The target is a putative gamma-glutamylcyclotransferase from the fungal family Aspergillaceae, and the site is a patch of strands and neighboring loops. Its partner is a helical minibinder of 63 residues. All structures and binding changes here are computed, not measured.

Target sequence: MPKTLPPPSLMVRKFLNHSASGHESTESLRASPNSSEEGSAPADFFERQYCFVYGTLMDPETLSQVLRTSHSLPIMSRARVIGYEIKPWGPYPALVDGESRQPVDGMAFEILSKTQLDRLVSYETEIYQLQPCLIDILEHDSSVERTVDGVTFMWNGQRAELQEGKFDLKDWKKEKRLRELDSLWE

Starting binder: MSEEEKETIREYKEEHAELKEARANASKEEKEELEEEIRVLKVEFYKELRKIDPKFPFSVFDQ

Predicted structure:
Amino acid sequence: MPKTLPPPSLMVRKFLNHSASGHESTESLRASPNSSEEGSAPADFFERQYCFVYGTLMDPETLSQVLRTSHSLPIMSRARVIGYEIKPWGPYPALVDGESRQPVDGMAFEILSKTQLDRLVSYETEIYQLQPCLIDILEHDSSVERTVDGVTFMWNGQRAELQEGKFDLKDWKKEKRLRELDSLWE
Amino acid sequence: MSEEEKETIREYKEEHAELKEARANASKEEKEELEEEIRVLKVEFYKELRKIDPKFPFSVFDQ
């Protein structure tokens, strides 16, 4: 009878396992030394992380602008998380806890640096909180290719501000064009 | 870390270990169900931690 809790994400596990048995090889950090430029920033540990997005950042062009990846669109995979639900907050979706098997579809990509993470946090503002999650990476037939640890942005405001309804990225892009026209002219 | 968080983590580790042992001894069909239960366990663990500290459950970049 599962009245119990799931295993923590890789980052949470590292926190919980502060024993002396830690590896000197922080594999993801070594796998990205070319982009970290040892002499350009303070020595922060940044492990590459999958990020699940379910709102405006599912649009590759919007994500590219936020991450400032000027040469190509980010590599994104179709993805799913369980145990959550989407509630509207004005024109934006807000991810909150849901029933244990409640699915939410979205997209996933890898955060490759602290700079990218900071840009994502700035874009989402303090209204959303970075939280660990399990992410199902989907094949084109919607079957689960693999499940990875990662992060997502969950609602961090007052619950009373959330409404019923659903979010549709296509509708959001259309309304944005009609309402503000901000990203194209500013 | 609060005593409530420590108790939650202890309960999680115990149940996770039980499910992993059950999976190791399971038939192929049972393994699939146990994999799903392990996945649900982790989701519920994150939910319980957020009930205790919704703003700072575990920052991956908190140093």

The binder's second helix initially lies across the target's Ile82, Pro132 and Leu134. Around this nonpolar patch it forms salt bridges with the target's Asp97, Arg101, Asp136 and Asp149.

The first candidate, R39H, probably gains affinity and is kept. Binder Arg39 packs against target Ile82 and Leu134 and pairs with Asp136. Histidine retains the packing but gives up the salt bridge, and the pose shifts. A compact ring may fit this spot better than a long, charged chain.

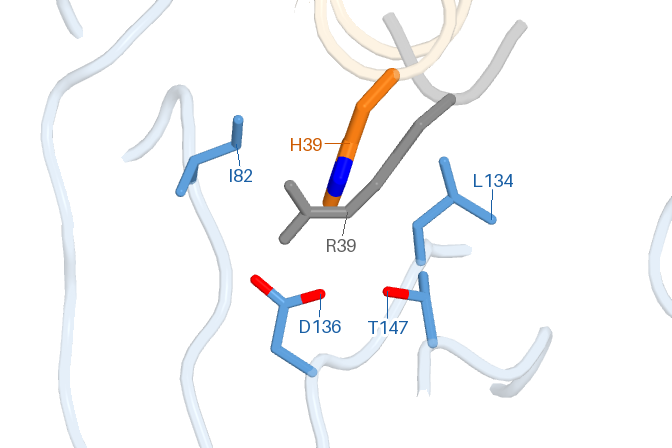
R39H near target Ile82, Leu134 and Asp136, with the old side chain gray, the new one orange and target residues blue. Here and below, any dashes link polar atoms that lie close in one sampled model; the text goes by what most predictions agree on, which may be fewer bonds.

After K31R and V43N, predicted binding is worse than that of the best design so far. Binder position 31 has no stable contact either way. Binder Val43 rests on target Ile82, whereas asparagine hydrogen-bonds to that residue's backbone in a shifted pose. The bond may not repay the lost nonpolar packing.

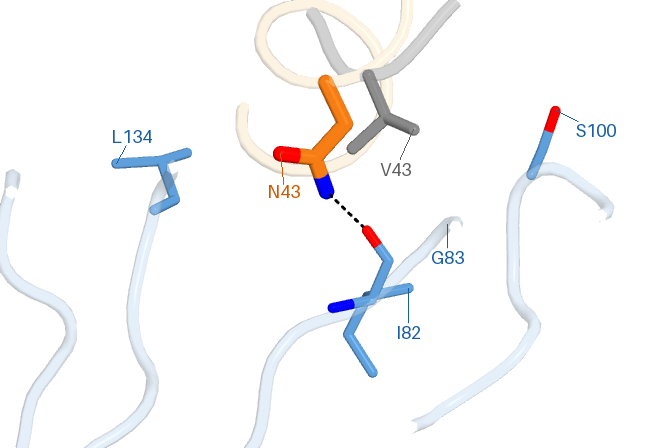
V43N beside target Ile82, Gly83 and Leu134.

For Y46V with F58H, the prediction is a large loss of affinity. Binder Tyr46 and Phe58 both lean on target Pro132, and the edited binder cannot be placed reliably. Aromatic rings stack well on proline, so removing one and making the other smaller and more polar could explain the loss.

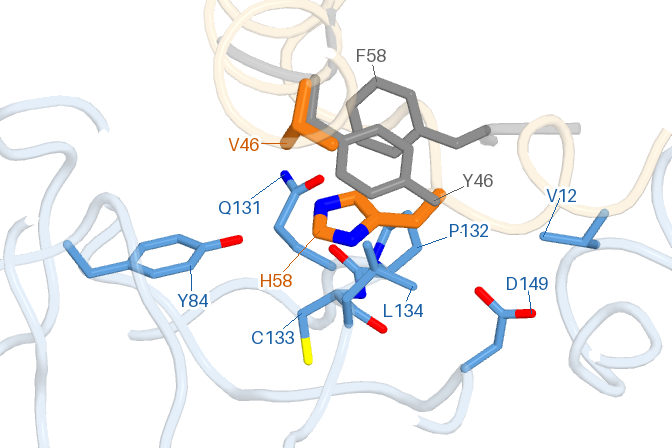
Y46V and F58H overlaid on the earlier pose, near target Gln131, Pro132 and Cys133.

With V40E and R50S, binding is expected to fall sharply. Binder Val40 touches target Arg101, while binder Arg50 pairs with target Asp97 and lies against Gln131 and Met154. No dependable pose remains. Serine is probably too short to replace those contacts, although either edit could be responsible.

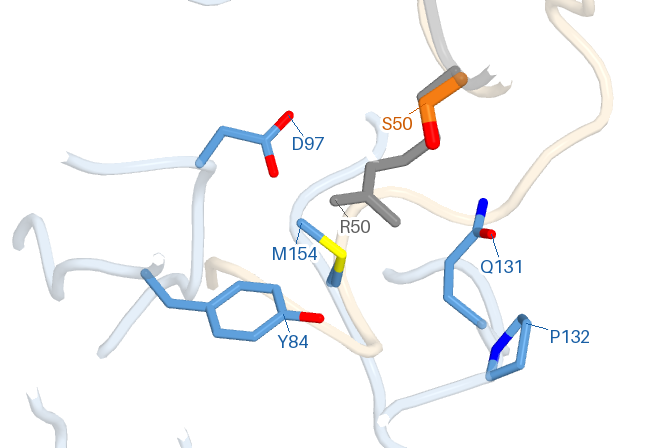
R50S on the earlier pose, with target Asp97, Gln131 and Met154.

Introducing E37D and V43Q greatly loosens modelled binding and leaves the binder's placement uncertain. Binder Glu37 only grazes target Arg101. The other edit again puts a polar amide where valine meets target Ile82, a plausible mismatch, though this pair cannot establish it.

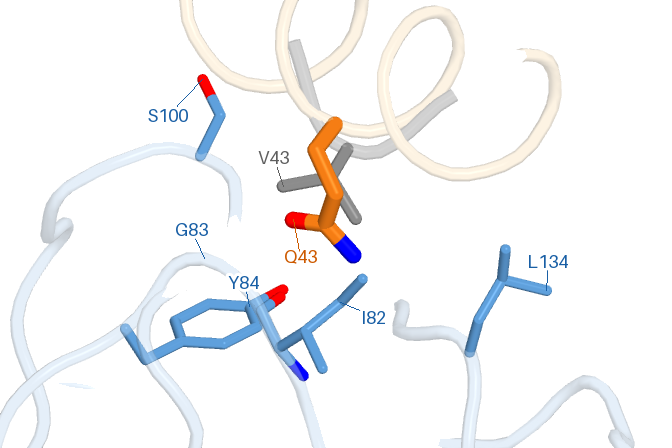
V43Q on the earlier pose, facing target Ile82 and Leu134.

K47H with R50Y probably costs a great deal of affinity. Binder Lys47 packs against target Gly83 and Asp97 and hydrogen-bonds to the Gly98 backbone, while binder Arg50 supplies the salt bridge to Asp97. The candidate has no convincing pose, perhaps because this acidic spot needs flexible, positive side chains.

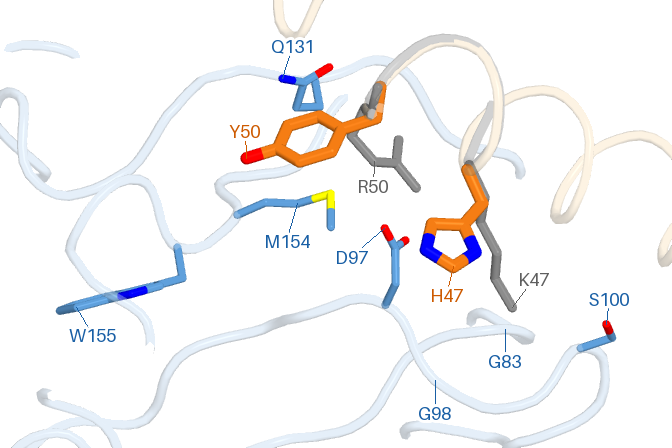
K47H and R50Y on the earlier pose, around target Gly83, Asp97 and Gly98.

Predicted binding after K20M and F56L is better than that of the best design so far, and both edits carry forward. Binder position 20 makes no lasting contact before or after. As the pose shifts, binder residue 56 moves from target Phe15 to Pro132. Packing at the main patch may help, but neither edit is tested alone.

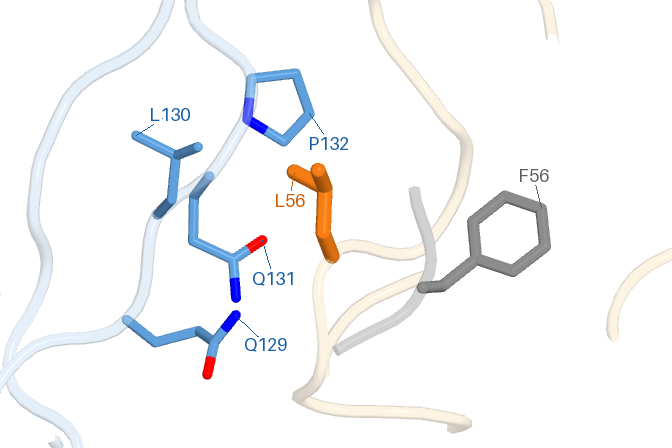
F56L near target Gln131 and Pro132, with the old binder overlaid on the new pose.

For V60I, the predicted outcome is essentially unchanged affinity, so the binder retains Val60. Neither side chain steadily touches the target, which presumably leaves the extra carbon with little to do.

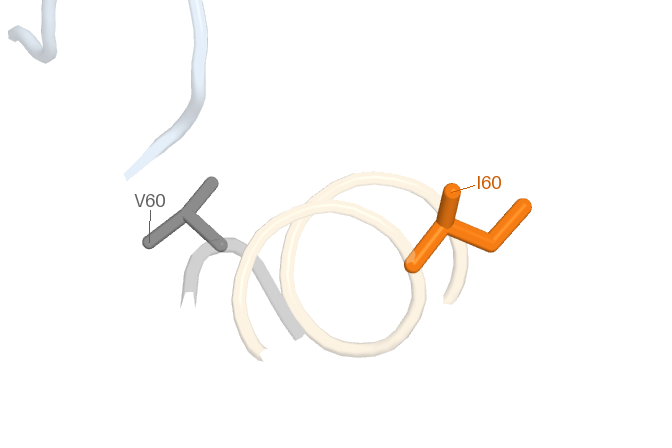
V60I with the old binder on the new pose and no target residue near enough to draw.

H39N and F58N together are expected to make binding fall steeply. In the current pose, binder His39 rests on target Leu134 and binder Phe58 on target Pro132. With two asparagines, no reliable pose emerges. Small amides probably cover these nonpolar surfaces less well than rings do.

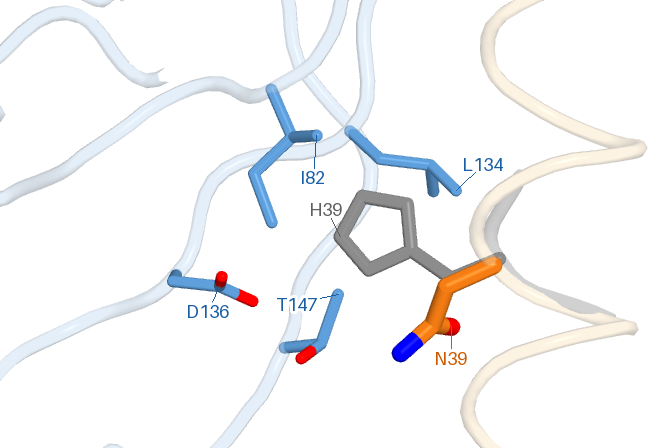
H39N on the earlier pose, beside target Ile82, Leu134 and Asp136.

Built into the best design so far, E14R and E36L tighten predicted binding, and both are kept. Binder position 14 has no regular target partner in either form. At binder position 36, a salt bridge to target Arg101 becomes packing against it, and binder Glu33 takes over the charge pairing. This arrangement may outweigh the contacts lost between binder Val40 and target Arg101 and between binder Tyr46 and target Cys133.

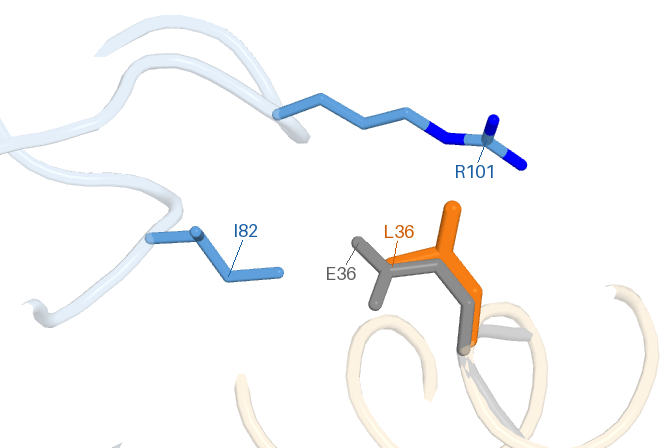
E36L with target Ile82 and Arg101, the old binder overlaid on the new pose.

A26G with E37D probably brings a large loss of affinity. Binder Asp37 forms a salt bridge with target Arg101, which glutamate only brushes, and the pose shifts. The contacts do not explain the loss. Binder position 26 remains without a stable contact, though glycine might make its loop too flexible.

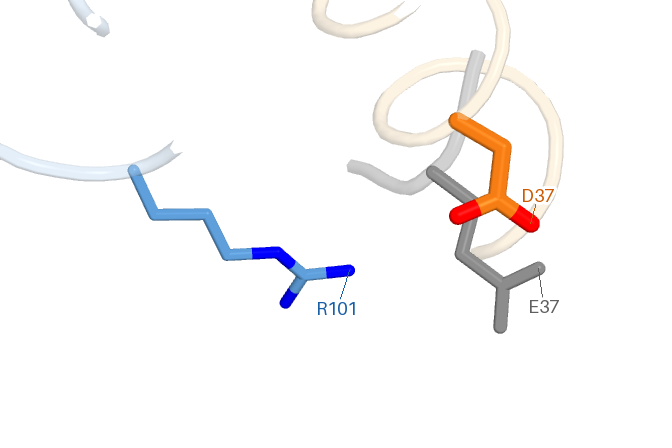
E37D beside target Arg101.

After H39M and F61T, computed binding is far worse than that of the best design so far. Binder His39 covers target Ile82 and Leu134, and binder Phe61 meets target Pro132. The candidate cannot be positioned with confidence, and the loss of either ring could be the cause.

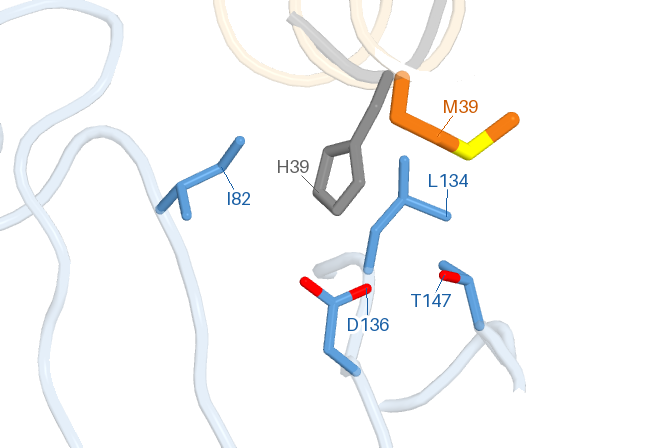
H39M on the earlier pose, near target Ile82, Leu134 and Asp136.

For E37D with Y46W, the prediction is much lower affinity. Binder Asp37 again pairs with target Arg101, and tryptophan extends the binder's packing from target Pro132 to Cys133 and Leu134. However, the pose shifts and binder Phe61 leaves Pro132. Local gains in contact need not improve the whole interface.

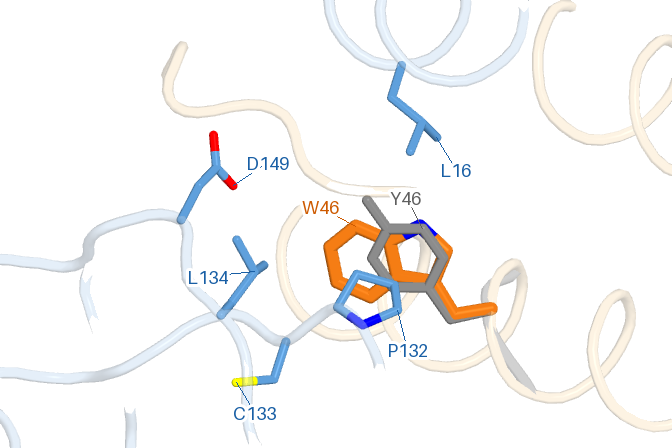
Y46W near target Pro132, Cys133 and Leu134, with the old binder on the new pose.

With H39R and K42M, binding is expected to drop sharply. The binder's restored Arg39 regains its salt bridge to target Asp136, while binder Met42 stays on target Leu134 but loses lysine's pairing with Asp149. The binder shifts toward the target's N-terminal residues, and its Phe58 and Phe61 both come off target Pro132, which may be the costly part.

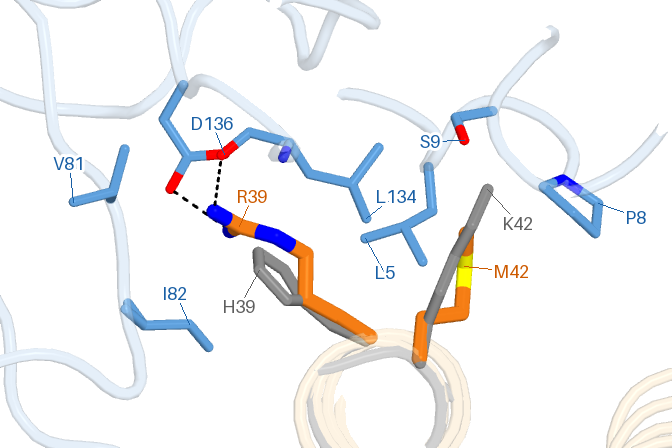
H39R and K42M near target Pro8, Ile82, Leu134 and Asp136, with the old binder on the new pose.

Adding F45K and Y46W tightens modelled binding, and both edits carry forward. Binder position 45 has no steady partner either way, and Trp46 sits on target Pro132 as tyrosine does. In the shifted pose, binder Leu36 reaches target Ile82 and binder His39 hydrogen-bonds to target Asp136, although binder Lys42 loses its salt bridge and Lys47 its bond to target Gly98. Since Y46W fares poorly alongside E37D, the accompanying edit appears to matter.

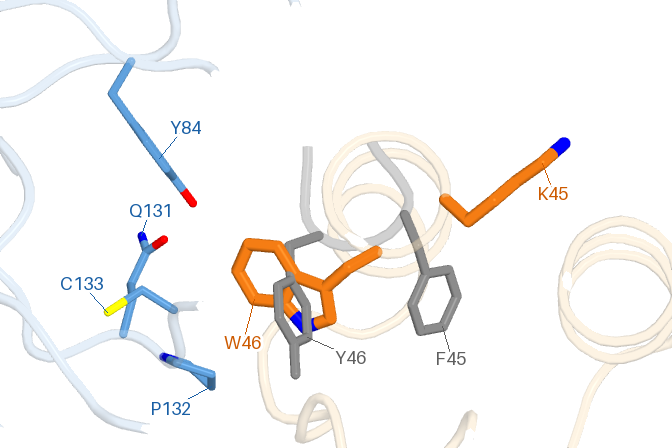
F45K and Y46W with target Tyr84, Gln131, Pro132 and Cys133.

V40Q with K42N probably loses much affinity. Binder Val40 lies against target Ser100 and Arg101, and binder Lys42 against target Leu134. The candidate has no trustworthy pose, possibly because amides substitute poorly for the hydrocarbon portions of these side chains.

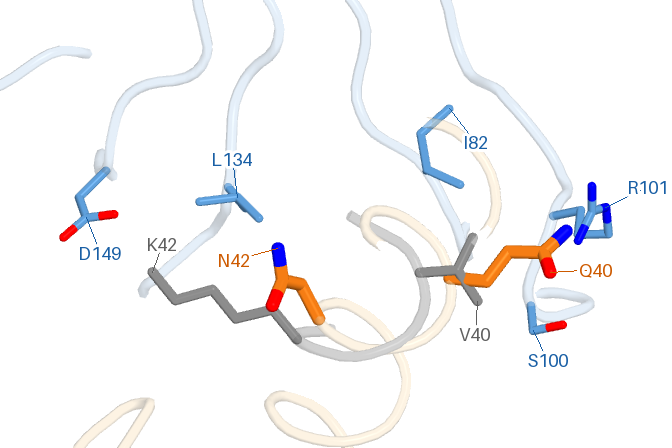
V40Q and K42N on the earlier pose, near target Ser100, Arg101 and Leu134.

The best design overall carries E14R, K20M, E36L, R39H, F45K, Y46W and F56L. It has a confidently modelled interface and is predicted to bind far better than the starting binder.

Final binder: MSEEEKETIREYKREHAELMEARANASKEEKEELELEIHVLKVEKWKELRKIDPKLPFSVFDQ

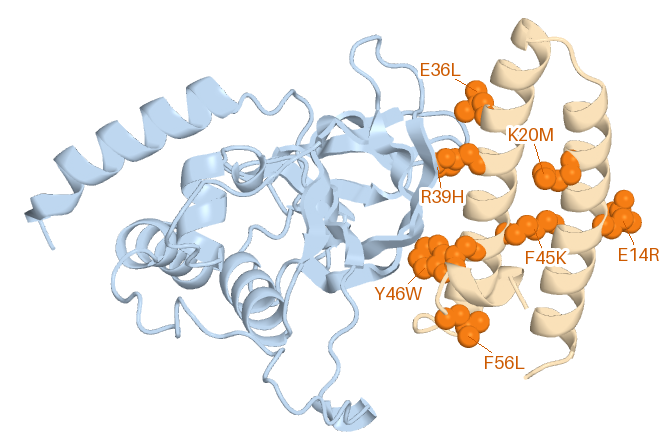
The final complex, with the target pale blue, the binder pale orange and the side chains that differ from the start as orange spheres.

Against this target, the predictions favor a helix that covers the nonpolar patch, with binder Leu36, His39, Lys42 and Val43 over target Ile82 and Leu134, and aromatic residues at binder positions 46 and 58 against target Pro132. At the edges, they favor positive side chains at binder positions 47 and 50 facing target Asp97, along with the binder's acidic Glu33 and small, nonpolar Val40 beside target Arg101.

The predictions disfavor candidates that put polar side chains at binder positions 40 or 43, shrink the rings around target Pro132, or remove the binder's positive residues at 42, 47 or 50. Every candidate with E37D also fares much worse, even when it adds a salt bridge. Of these preferences, only histidine over arginine at binder position 39 rests on an isolated edit; the others are inferred from paired edits and modelled contacts.